# Reading a nanobody interface through its mutations

The starting design was a nanobody of 126 residues, modelled against a stress responsive A/B barrel domain protein from [Eubacterium] brachy.

Target sequence: MLEHIVMWQMNDDLENVEIVKNLIKERVEALDGVVPDVRKIEVMKDMAETSTHDIAIFVHVEDEKALERYLRHEAHVEVSEKFIKPYTKNRVCIDFKIKPSGNRFYNQ

Starting nanobody: DVQLVESGGGLVQAGGSLRVSCAASGRTSIIFSMGWFRQAPGKEREFVAAIDLVYGSIYYADSVKGRFTISRDSAKNTVYLQMNSLKPEDTAVYYCAATTGPFESDTIRASEFAYWGQGTQVTVSS

Computed backbone of the complex, before any changes:
């Protein structure tokens, strides 16, 4: 299984950044059950003061082909274009292999 | 879900002022913008004013610019429409409405609003 993590900073000129962060969480997590390749999806938006980034998306998919289908899926593209790209900057991404259970800390 | 409740409508003489309010409740954390439409008898519902809660951008229909002011109280999830220099042609039912995403174009249309209030009657006598 593959874990896909993307993080952004929010744009500096937003009057109410929390509205956008809430909408991103709702719309991204709603992709579960809409995009077949998504095995798990979660948005983290409540960051500690030590955080360099403001919002993160965590996705579990079967493999790299499943990740490609997820990224190109029309539902994902719509959320990205309407709610993410216009309000975010400094995107960073990591993709790494995990066990089928999704557990990173106990490799049994 | 989201519930919108208008208040403050009534009867006022031409040249007078009136303030209408819209209180949002329920899933208010997903509201992107709030605004006002109005509908006079026998006419189509028309855009009046809106406020984008993300950037704070404010929009007015040409027919109300300089006379009407939209504002909000974010602590109360409430939007206000201050209507000054009222004319008989402002007589209508005023509807509060909300979006859950950005506007699709520079022309604000009723079809973009997912949630609507019940409306409040504003009557301007000559």
């Amino acid at each position: 299984m593959l874990e896909h993590i993307v993080m952004w900073q929010m744009n500096d000129d937003l009057e109410n950044v929390e509205i956008v962060k809430n909408l991103i969480k709702e719309r991204v997590e709603a992709l579960d059950g809409v995009v077949p390749d998504v095995r798990k999806i979660e948005v983290m938006k409540d960051m500690a003061e030590t955080s360099t980034h403001d919002i993160a998306i965590f996705v579990h998919v079967e493999d790299e082909k499943a990740l490609e289908r997820y990224l190109r899926h029309e539902a994902h593209v719509e959320v990205s274009e309407k709610f993410i790209k216009p309000y975010t900057k400094n995107r960073v991404c990591i993709d790494f292999k995990i066990k089928p259970s999704g557990n990173r800390f106990y490799n049994q | 879900d989201v519930q919108l409740v208008e208040s403050g409508g009534g009867l006022v003489q031409a040249g007078g002022s009136l303030r209408v309010s819209c209180a949002a409740s329920g899933r208010t954390s997903i509201i992107f913008s709030m605004g006002w439409f109005r509908q006079a008898p026998g006419k189509e519902r028309e855009f009046v004013a809106a406020i984008d809660l993300v950037y704070g951008s404010i929009y007015y229909a040409d027919s109300v610019k300089g006379r009407f002011t939209i504002s909000r109280d974010s602590a109360k999830n409430t939007v206000y429409l201050q209507m000054n220099s009222l004319k008989p042609e402002d007589t209508a039912v005023y509807y509060c409405a909300a979006t859950t995403g950005p506007f699709e174009s520079d022309t604000i249309r009723a079809s973009e609003f997912a949630y609507w209030g019940q409306g409040t009657q504003v009557t301007v006598s000559s």

Residues are numbered sequentially along each chain, not by an antibody scheme. All structures and outcomes here were computed, so stronger and weaker refer to predictions rather than measured affinities.

The nanobody engaged the target with all three complementarity-determining regions (CDRs). In CDR1, Ser29, Ile30 and Phe32 lay against the target's helical Asn22 and Leu23, with Phe32 also reaching its Tyr87. In CDR2, Leu53 and Val54 covered the target's Ile19, and Tyr55 rested against its Asp13, Leu14 and Tyr87. In CDR3, Thr100 hydrogen-bonded to the target's Arg27 and Pro102 met its Phe83. Salt bridges joined the nanobody's own Arg27, Arg72 and Glu104 to the target's Glu26, Glu15 and Lys82, respectively.

Each round mutated the working design, the best nanobody found up to that point, and was judged against it.

## Round 1: Positions 31 and 53

Threonine in place of Ile31, together with phenylalanine in place of Leu53, was predicted to boost binding. Position 31 only grazed the target's Ile19 before and after, while Phe53 lay against that residue as leucine had. Nearby, the nanobody's Ser29 gained a backbone hydrogen bond to the target's Asn22. An aromatic ring may cover Ile19 better, but neither mutation could be credited separately. Both entered the working design.

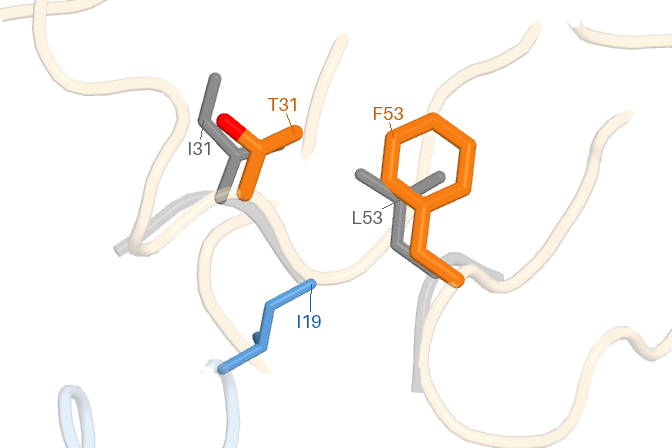
Threonine in place of Ile31 and phenylalanine in place of Leu53 near the target's Ile19, with old side chains gray, new ones orange and target residues blue. Throughout, dashed lines are the polar contacts of just the one model drawn; the description keeps to bonds found in a majority of the models.

## Round 2: Positions 53 and 54

With valine in place of Phe53 and isoleucine in place of Val54, the nanobody was expected to be a much weaker binder. No reliable pose emerged. Val54 had paired its backbone with the target's Glu15 and Asn16 while fitting against Ile19, Val20 and Tyr87. Enlarging so enclosed a residue, or shrinking its neighbour, may have spoiled the fit. The pair was discarded.

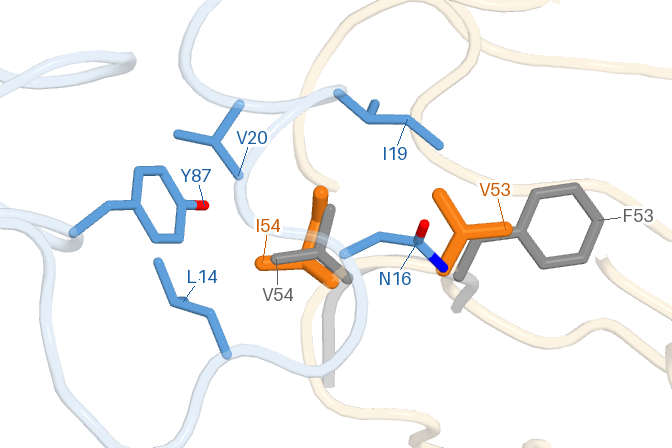
Valine in place of Phe53 and isoleucine in place of Val54, with the target's Asn16, Ile19, Val20 and Tyr87.

## Round 3: Position 31

Arginine in place of Thr31 was predicted to diminish binding sharply. Threonine had made only glancing contact with the target's Ile19, yet the variant could not be placed with confidence. A long, charged side chain was perhaps hard to accommodate beside this hydrophobic part of the helix. Thr31 stayed.

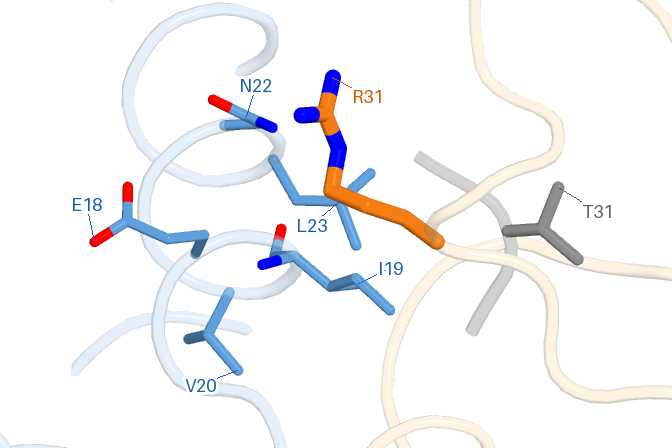
Arginine in place of Thr31, laid onto the earlier design's pose, near the target's Glu18, Ile19 and Asn22.

## Round 4: Positions 29, 31 and 104

Threonine in place of Ser29, methionine in place of Thr31 and arginine in place of Glu104 gave what was expected to be a far weaker binder. Position 29 kept its backbone bond to the target's Asn22, and position 31 still brushed Ile19. Arg104, however, lost glutamate's salt bridge to the target's Lys82 and found no steady partner. Putting a positive charge near lysine was a plausible cause, though untested alone. All three were dropped.

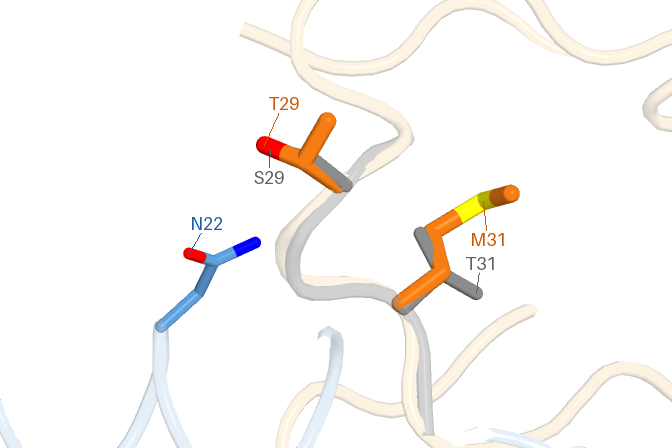
Threonine in place of Ser29 and methionine in place of Thr31, with the target's Asn22.

## Round 5: Positions 29 and 31

Phenylalanine in place of Ser29, combined with isoleucine in place of Thr31, was predicted to diminish binding greatly. Phe29 lost the backbone bond to the target's Asn22 and merely skimmed the helix, while Ile31 remained marginal. The nanobody's Ile30 shifted from the target's Leu23 to Glu26, its Val54 left Ile19, and its Arg72 lost Glu15, although its Gly56 gained a backbone bond there. This suggested a disturbed fit across CDR1 and CDR2, and the variant was set aside.

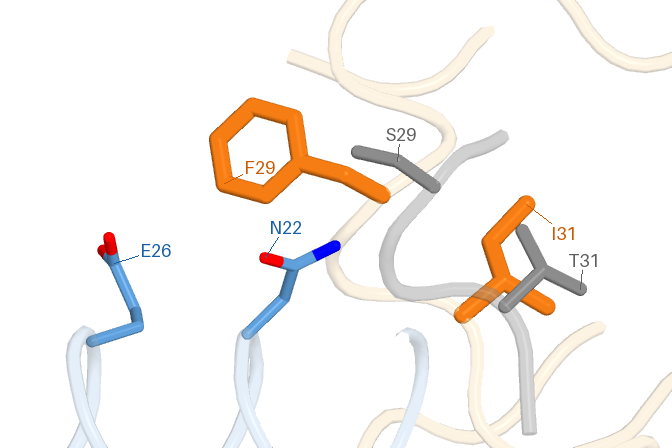
Phenylalanine in place of Ser29 and isoleucine in place of Thr31, with the target's Asn22 and Glu26.

## Round 6: Position 27

Threonine in place of the nanobody's Arg27 left predicted binding about the same. The short side chain gave up the salt bridge to the target's Glu26. The nanobody's Arg72 also lost its bridge to Glu15, while its Ile30 gained contact with Asn22. These ion pairs apparently added little, as often happens where water competes for the charges. The working design was unchanged.

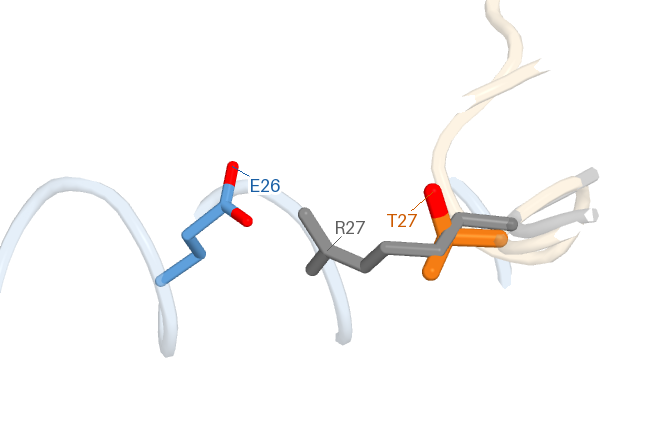
Threonine in place of the nanobody's Arg27, with the target's Glu26.

## Round 7: Position 27

With histidine in place of the nanobody's Arg27, binding was expected to be essentially unchanged. A hydrogen bond to the target's Glu26 replaced the salt bridge, and the nanobody's Ile30 and Arg72 changed contacts as in round 6. A bridge, a hydrogen bond and no contact had now fared alike, marking this position as tolerant. Arginine was retained.

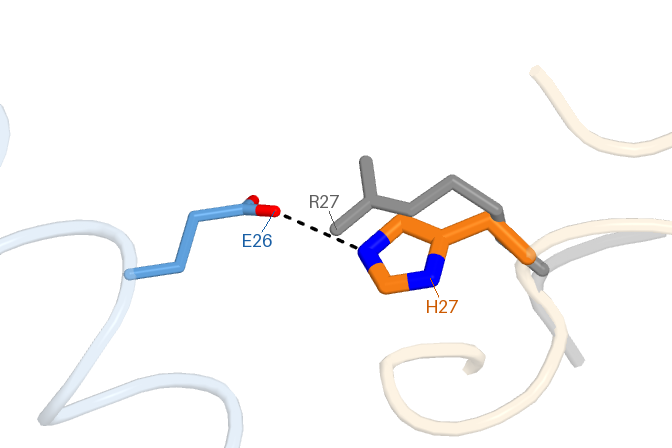
Histidine in place of the nanobody's Arg27, with the target's Glu26.

## Round 8: Position 29

Aspartate in place of Ser29 was predicted to boost binding. The backbone bond to the target's Asn22 persisted, the nanobody's Ile30 gained contact with Asn22, and its Arg72 lost the bridge to Glu15. Those last two changes had also appeared in the neutral rounds, so the contacts did not explain the gain. Aspartate may have steadied the shape of CDR1. It joined the working design.

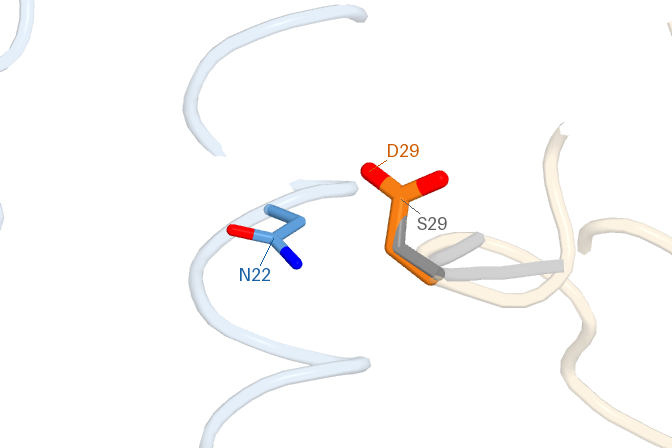
Aspartate in place of Ser29, with the target's Asn22.

## Round 9: Positions 55, 57 and 101

A variant carrying arginine in place of Tyr55, isoleucine in place of Ser57 and aspartate in place of Gly101 was expected to be a stronger binder. Arg55 kept tyrosine's contact with the target's Tyr87 but let go of Asp13 and Leu14. Position 57 had no steady contact either way. Where glycine had scarcely reached the target's Phe83, Asp101 formed salt bridges to its Arg27 and Lys82, although the nanobody's Thr100 lost a backbone bond to that arginine.

An acid suited these two basic residues, but its share of the gain could not be separated. All three mutations were carried forward.

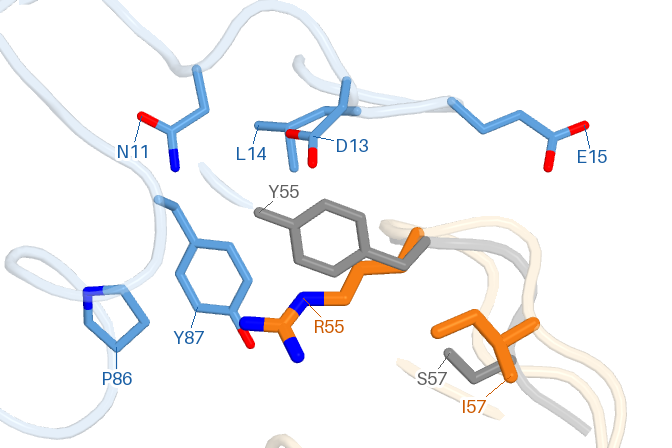
Arginine in place of Tyr55 and isoleucine in place of Ser57, with the target's Asp13, Leu14 and Tyr87.

## Round 10: Position 101

Isoleucine in place of Asp101 was predicted to diminish binding. It traded the bridges to the target's Arg27 and Lys82 for hydrophobic contact with Phe83, and the nanobody's Pro102 lost Lys82 while gaining Tyr87. Charge pairing seemed to be worth more here than added nonpolar contact. Asp101 was kept.

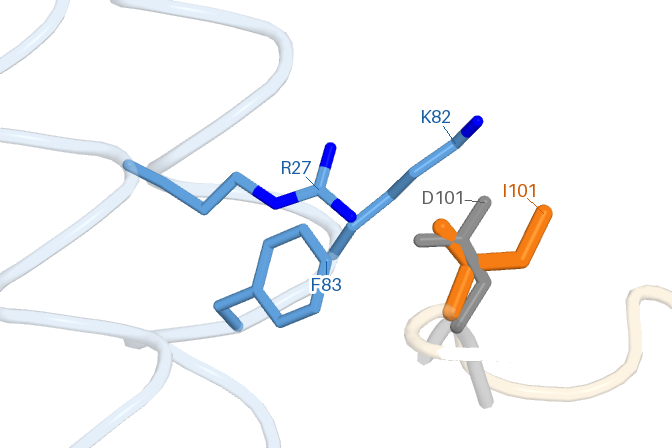
Isoleucine in place of Asp101, with the target's Arg27, Lys82 and Phe83.

## Round 11: Position 29

Tyrosine in place of Asp29 was expected to make a weaker binder. It preserved the backbone bond to the target's Asn22 and also rested against that residue, so no lost contact accounted for the decline. A small polar side chain may simply suit this stretch of CDR1 better than a bulky ring. Aspartate remained.

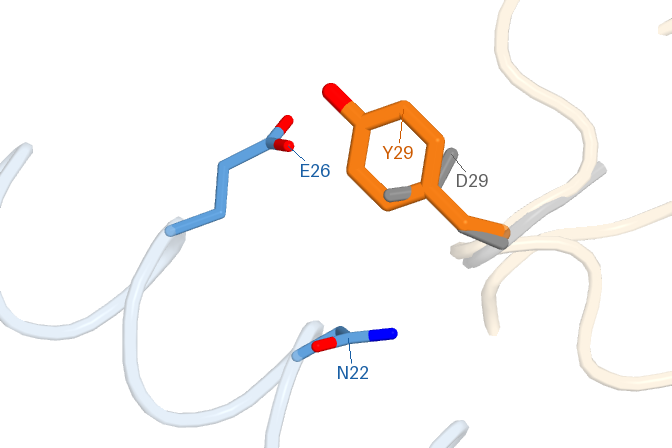
Tyrosine in place of Asp29, with the target's Asn22 and Glu26.

## Round 12: Positions 29 and 54

Asparagine in place of Asp29, along with phenylalanine in place of Val54, was predicted to diminish binding severely. The model gave no trustworthy pose. Asparagine is close to aspartate in size, whereas phenylalanine needs much more room than valine had occupied among the target's Ile19, Val20 and Tyr87. Crowding was a reasonable inference, though the lost charge at position 29 might also have mattered. Neither mutation was adopted.

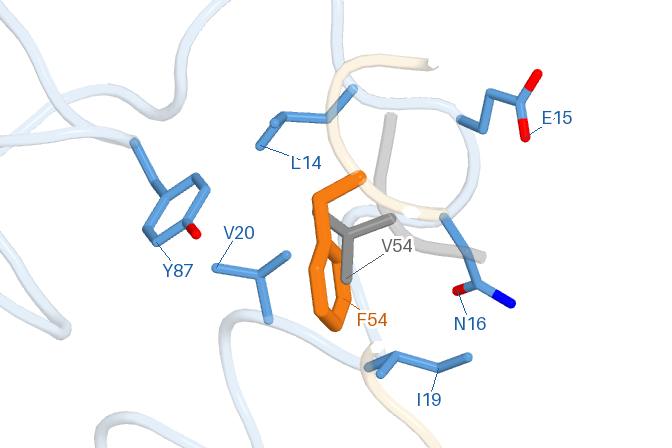
Phenylalanine in place of Val54, with the target's Glu15, Asn16, Ile19, Val20 and Tyr87.

## Round 13: Position 30

With arginine in place of Ile30, the nanobody was expected to be a weaker binder. Arg30 still met the target's Leu23 and formed a salt bridge to Glu26, but gave up Asn22. In CDR3, Thr100 regained its backbone bond to the target's Arg27 and Asp101 contacted Phe83. These additions apparently could not replace the fit of a compact hydrophobic residue against the helix, and Ile30 stayed.

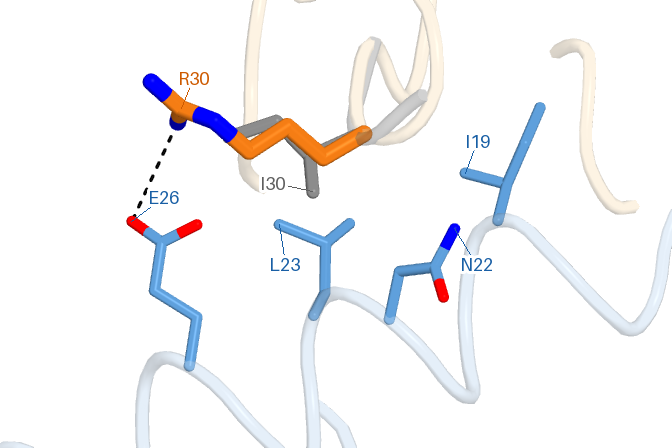
Arginine in place of Ile30, with the target's Asn22, Leu23 and Glu26.

## Round 14: Position 107

Isoleucine in place of Thr107 made no appreciable difference to predicted binding. Neither side chain at this CDR3 position touched the target steadily, so the extra hydrophobic surface presumably had nothing to bind. Threonine was retained.

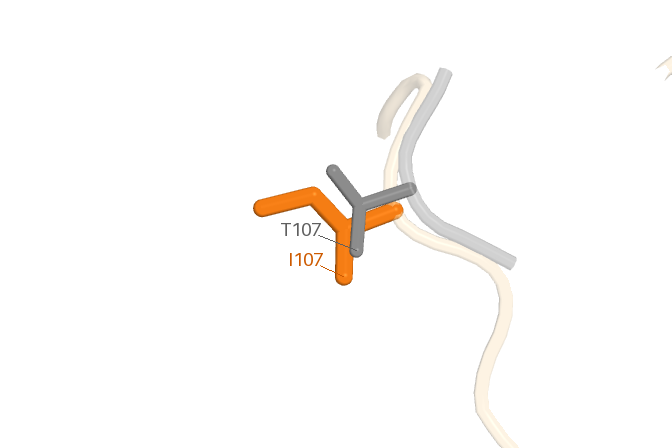
Isoleucine in place of Thr107, with no target residue close enough to be drawn.

## Round 15: Position 102

A much weaker binder was expected with lysine in place of Pro102. Proline had nestled against the target's Lys82 and Phe83, whereas lysine touched only Lys82. The mutation thus removed an aromatic contact, brought like charges together and probably loosened CDR3, any of which could have contributed. The working design kept proline.

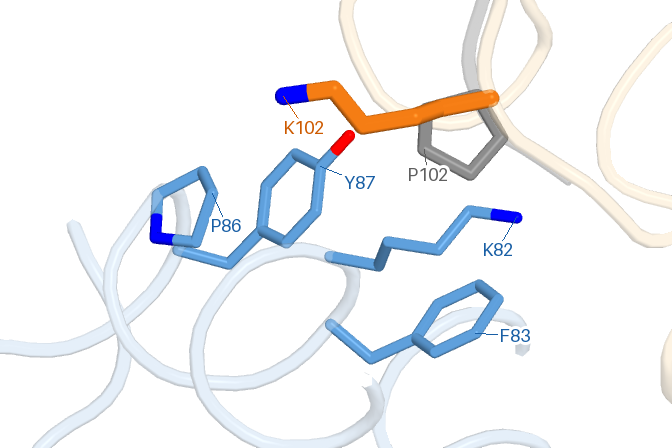
Lysine in place of Pro102, with the target's Lys82, Phe83 and Tyr87.

## Round 16: Positions 32, 55 and 101

Together, leucine in place of Phe32, phenylalanine in place of Arg55 and glutamate in place of Asp101 were predicted to diminish binding. Leu32 held the target's Leu23 but no longer reached Tyr87. Phe55 kept Tyr87 and added Asp13 and Leu14, the nanobody's Val54 also gained Leu14, and Glu101 preserved both salt bridges. Losing the ring at position 32 or the charge at 55 may have outweighed the new contacts, but the causes were entangled. None was kept.

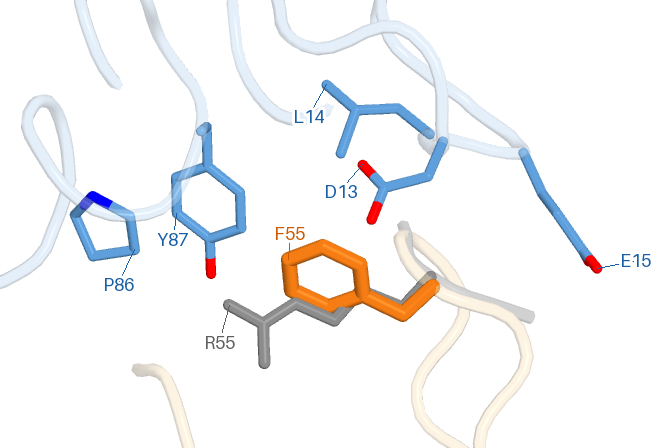
Phenylalanine in place of Arg55, with the target's Asp13, Leu14 and Tyr87.

## Round 17: Positions 30, 54 and 100

Arginine in place of Ile30, leucine in place of Val54 and glutamine in place of Thr100 were expected to yield a far weaker binder. No dependable pose was found. Arg30 alone had been less damaging, which implicated the other mutations or their combination. Glutamine may have disrupted threonine's hydrogen bond to the target's Arg27, and once again a larger residue at position 54 accompanied an unresolved pose. The variant was discarded.

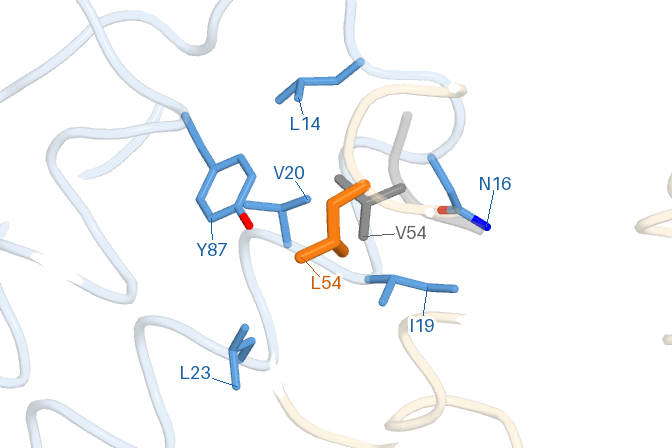
Leucine in place of Val54, with the target's Asn16, Ile19, Val20 and Tyr87.

## Round 18: Position 55

Tyrosine in place of Arg55, restoring the original residue, was predicted to diminish binding. Arginine had rested only on the target's Tyr87, while tyrosine also met Asp13 and Leu14 and hydrogen-bonded to Asn11 and the backbone of Pro86. The contacts therefore did not explain the result, though arginine's charge might complement the target's nearby Asp13 and Glu15 at a distance. This single mutation supported a contribution from Arg55 in round 9, and arginine stayed.

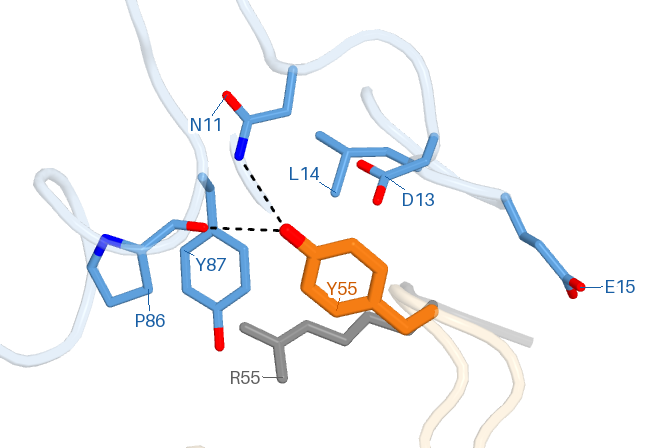
Tyrosine in place of Arg55, with the target's Asn11, Asp13, Leu14, Pro86 and Tyr87.

## Round 19: Positions 27, 32 and 101

Threonine in place of the nanobody's Arg27, serine in place of Phe32 and glutamate in place of Asp101 produced what was expected to be a weaker binder. Thr27 lost the bridge to the target's Glu26, Ser32 only brushed Ile19 and Leu23, and Glu101 kept both bridges. The nanobody's Phe53 gained a backbone bond to Asn16, while its Pro102 lost Lys82.

Thr27 had been neutral earlier, so losing the ring that spanned the target's Leu23 and Tyr87 was a likely cause. Glu101 had accompanied both replacements of Phe32, however, and could not be cleared. The mutations were dropped.

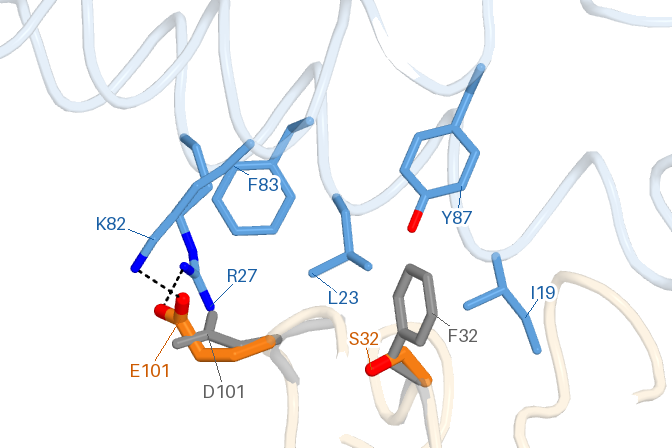
Serine in place of Phe32 and glutamate in place of Asp101, with the target's Leu23, Arg27, Lys82 and Tyr87.

## The final design and what the target favored

The best design was the one reached in round 9, carrying Asp29, Thr31, Phe53, Arg55, Ile57 and Asp101. It was expected to be a much stronger binder than the starting nanobody, and its interface was modelled with confidence.

Final nanobody: DVQLVESGGGLVQAGGSLRVSCAASGRTDITFSMGWFRQAPGKEREFVAAIDFVRGIIYYADSVKGRFTISRDSAKNTVYLQMNSLKPEDTAVYYCAATTDPFESDTIRASEFAYWGQGTQVTVSS

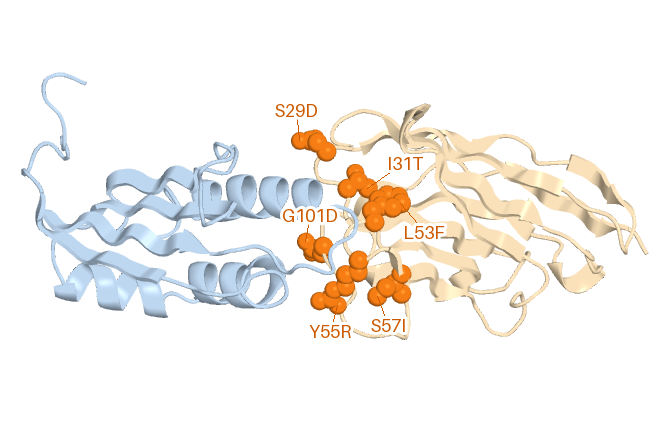
The whole final complex, with the target pale blue, the nanobody pale orange and side chains that differ from the start shown as orange spheres.

The predictions favored a close hydrophobic fit over the target's Ile19, Val20, Leu23 and Tyr87, supplied by the nanobody's compact Ile30, aromatic Phe32 and small Val54. Backbone hydrogen bonds from Val54 and Gly56 tied CDR2 to the target's loop at Glu15 and Asn16. Every variant that enlarged Val54 lacked a reliable pose, although each carried other mutations too.

Around this core, the predictions preferred aspartate at nanobody position 29 and arginine at 55. In CDR3 they favored an acid at 101, facing the target's Arg27 and Lys82, followed by proline against its Phe83. Nanobody positions 27 and 107 tolerated the substitutions tried.

The predictions argued against arginine at nanobody positions 30 and 31, a bulky ring at 29, and positive charge near the target's Lys82. Extra contacts alone were a poor guide, since several variants gained them and were still expected to bind more weakly.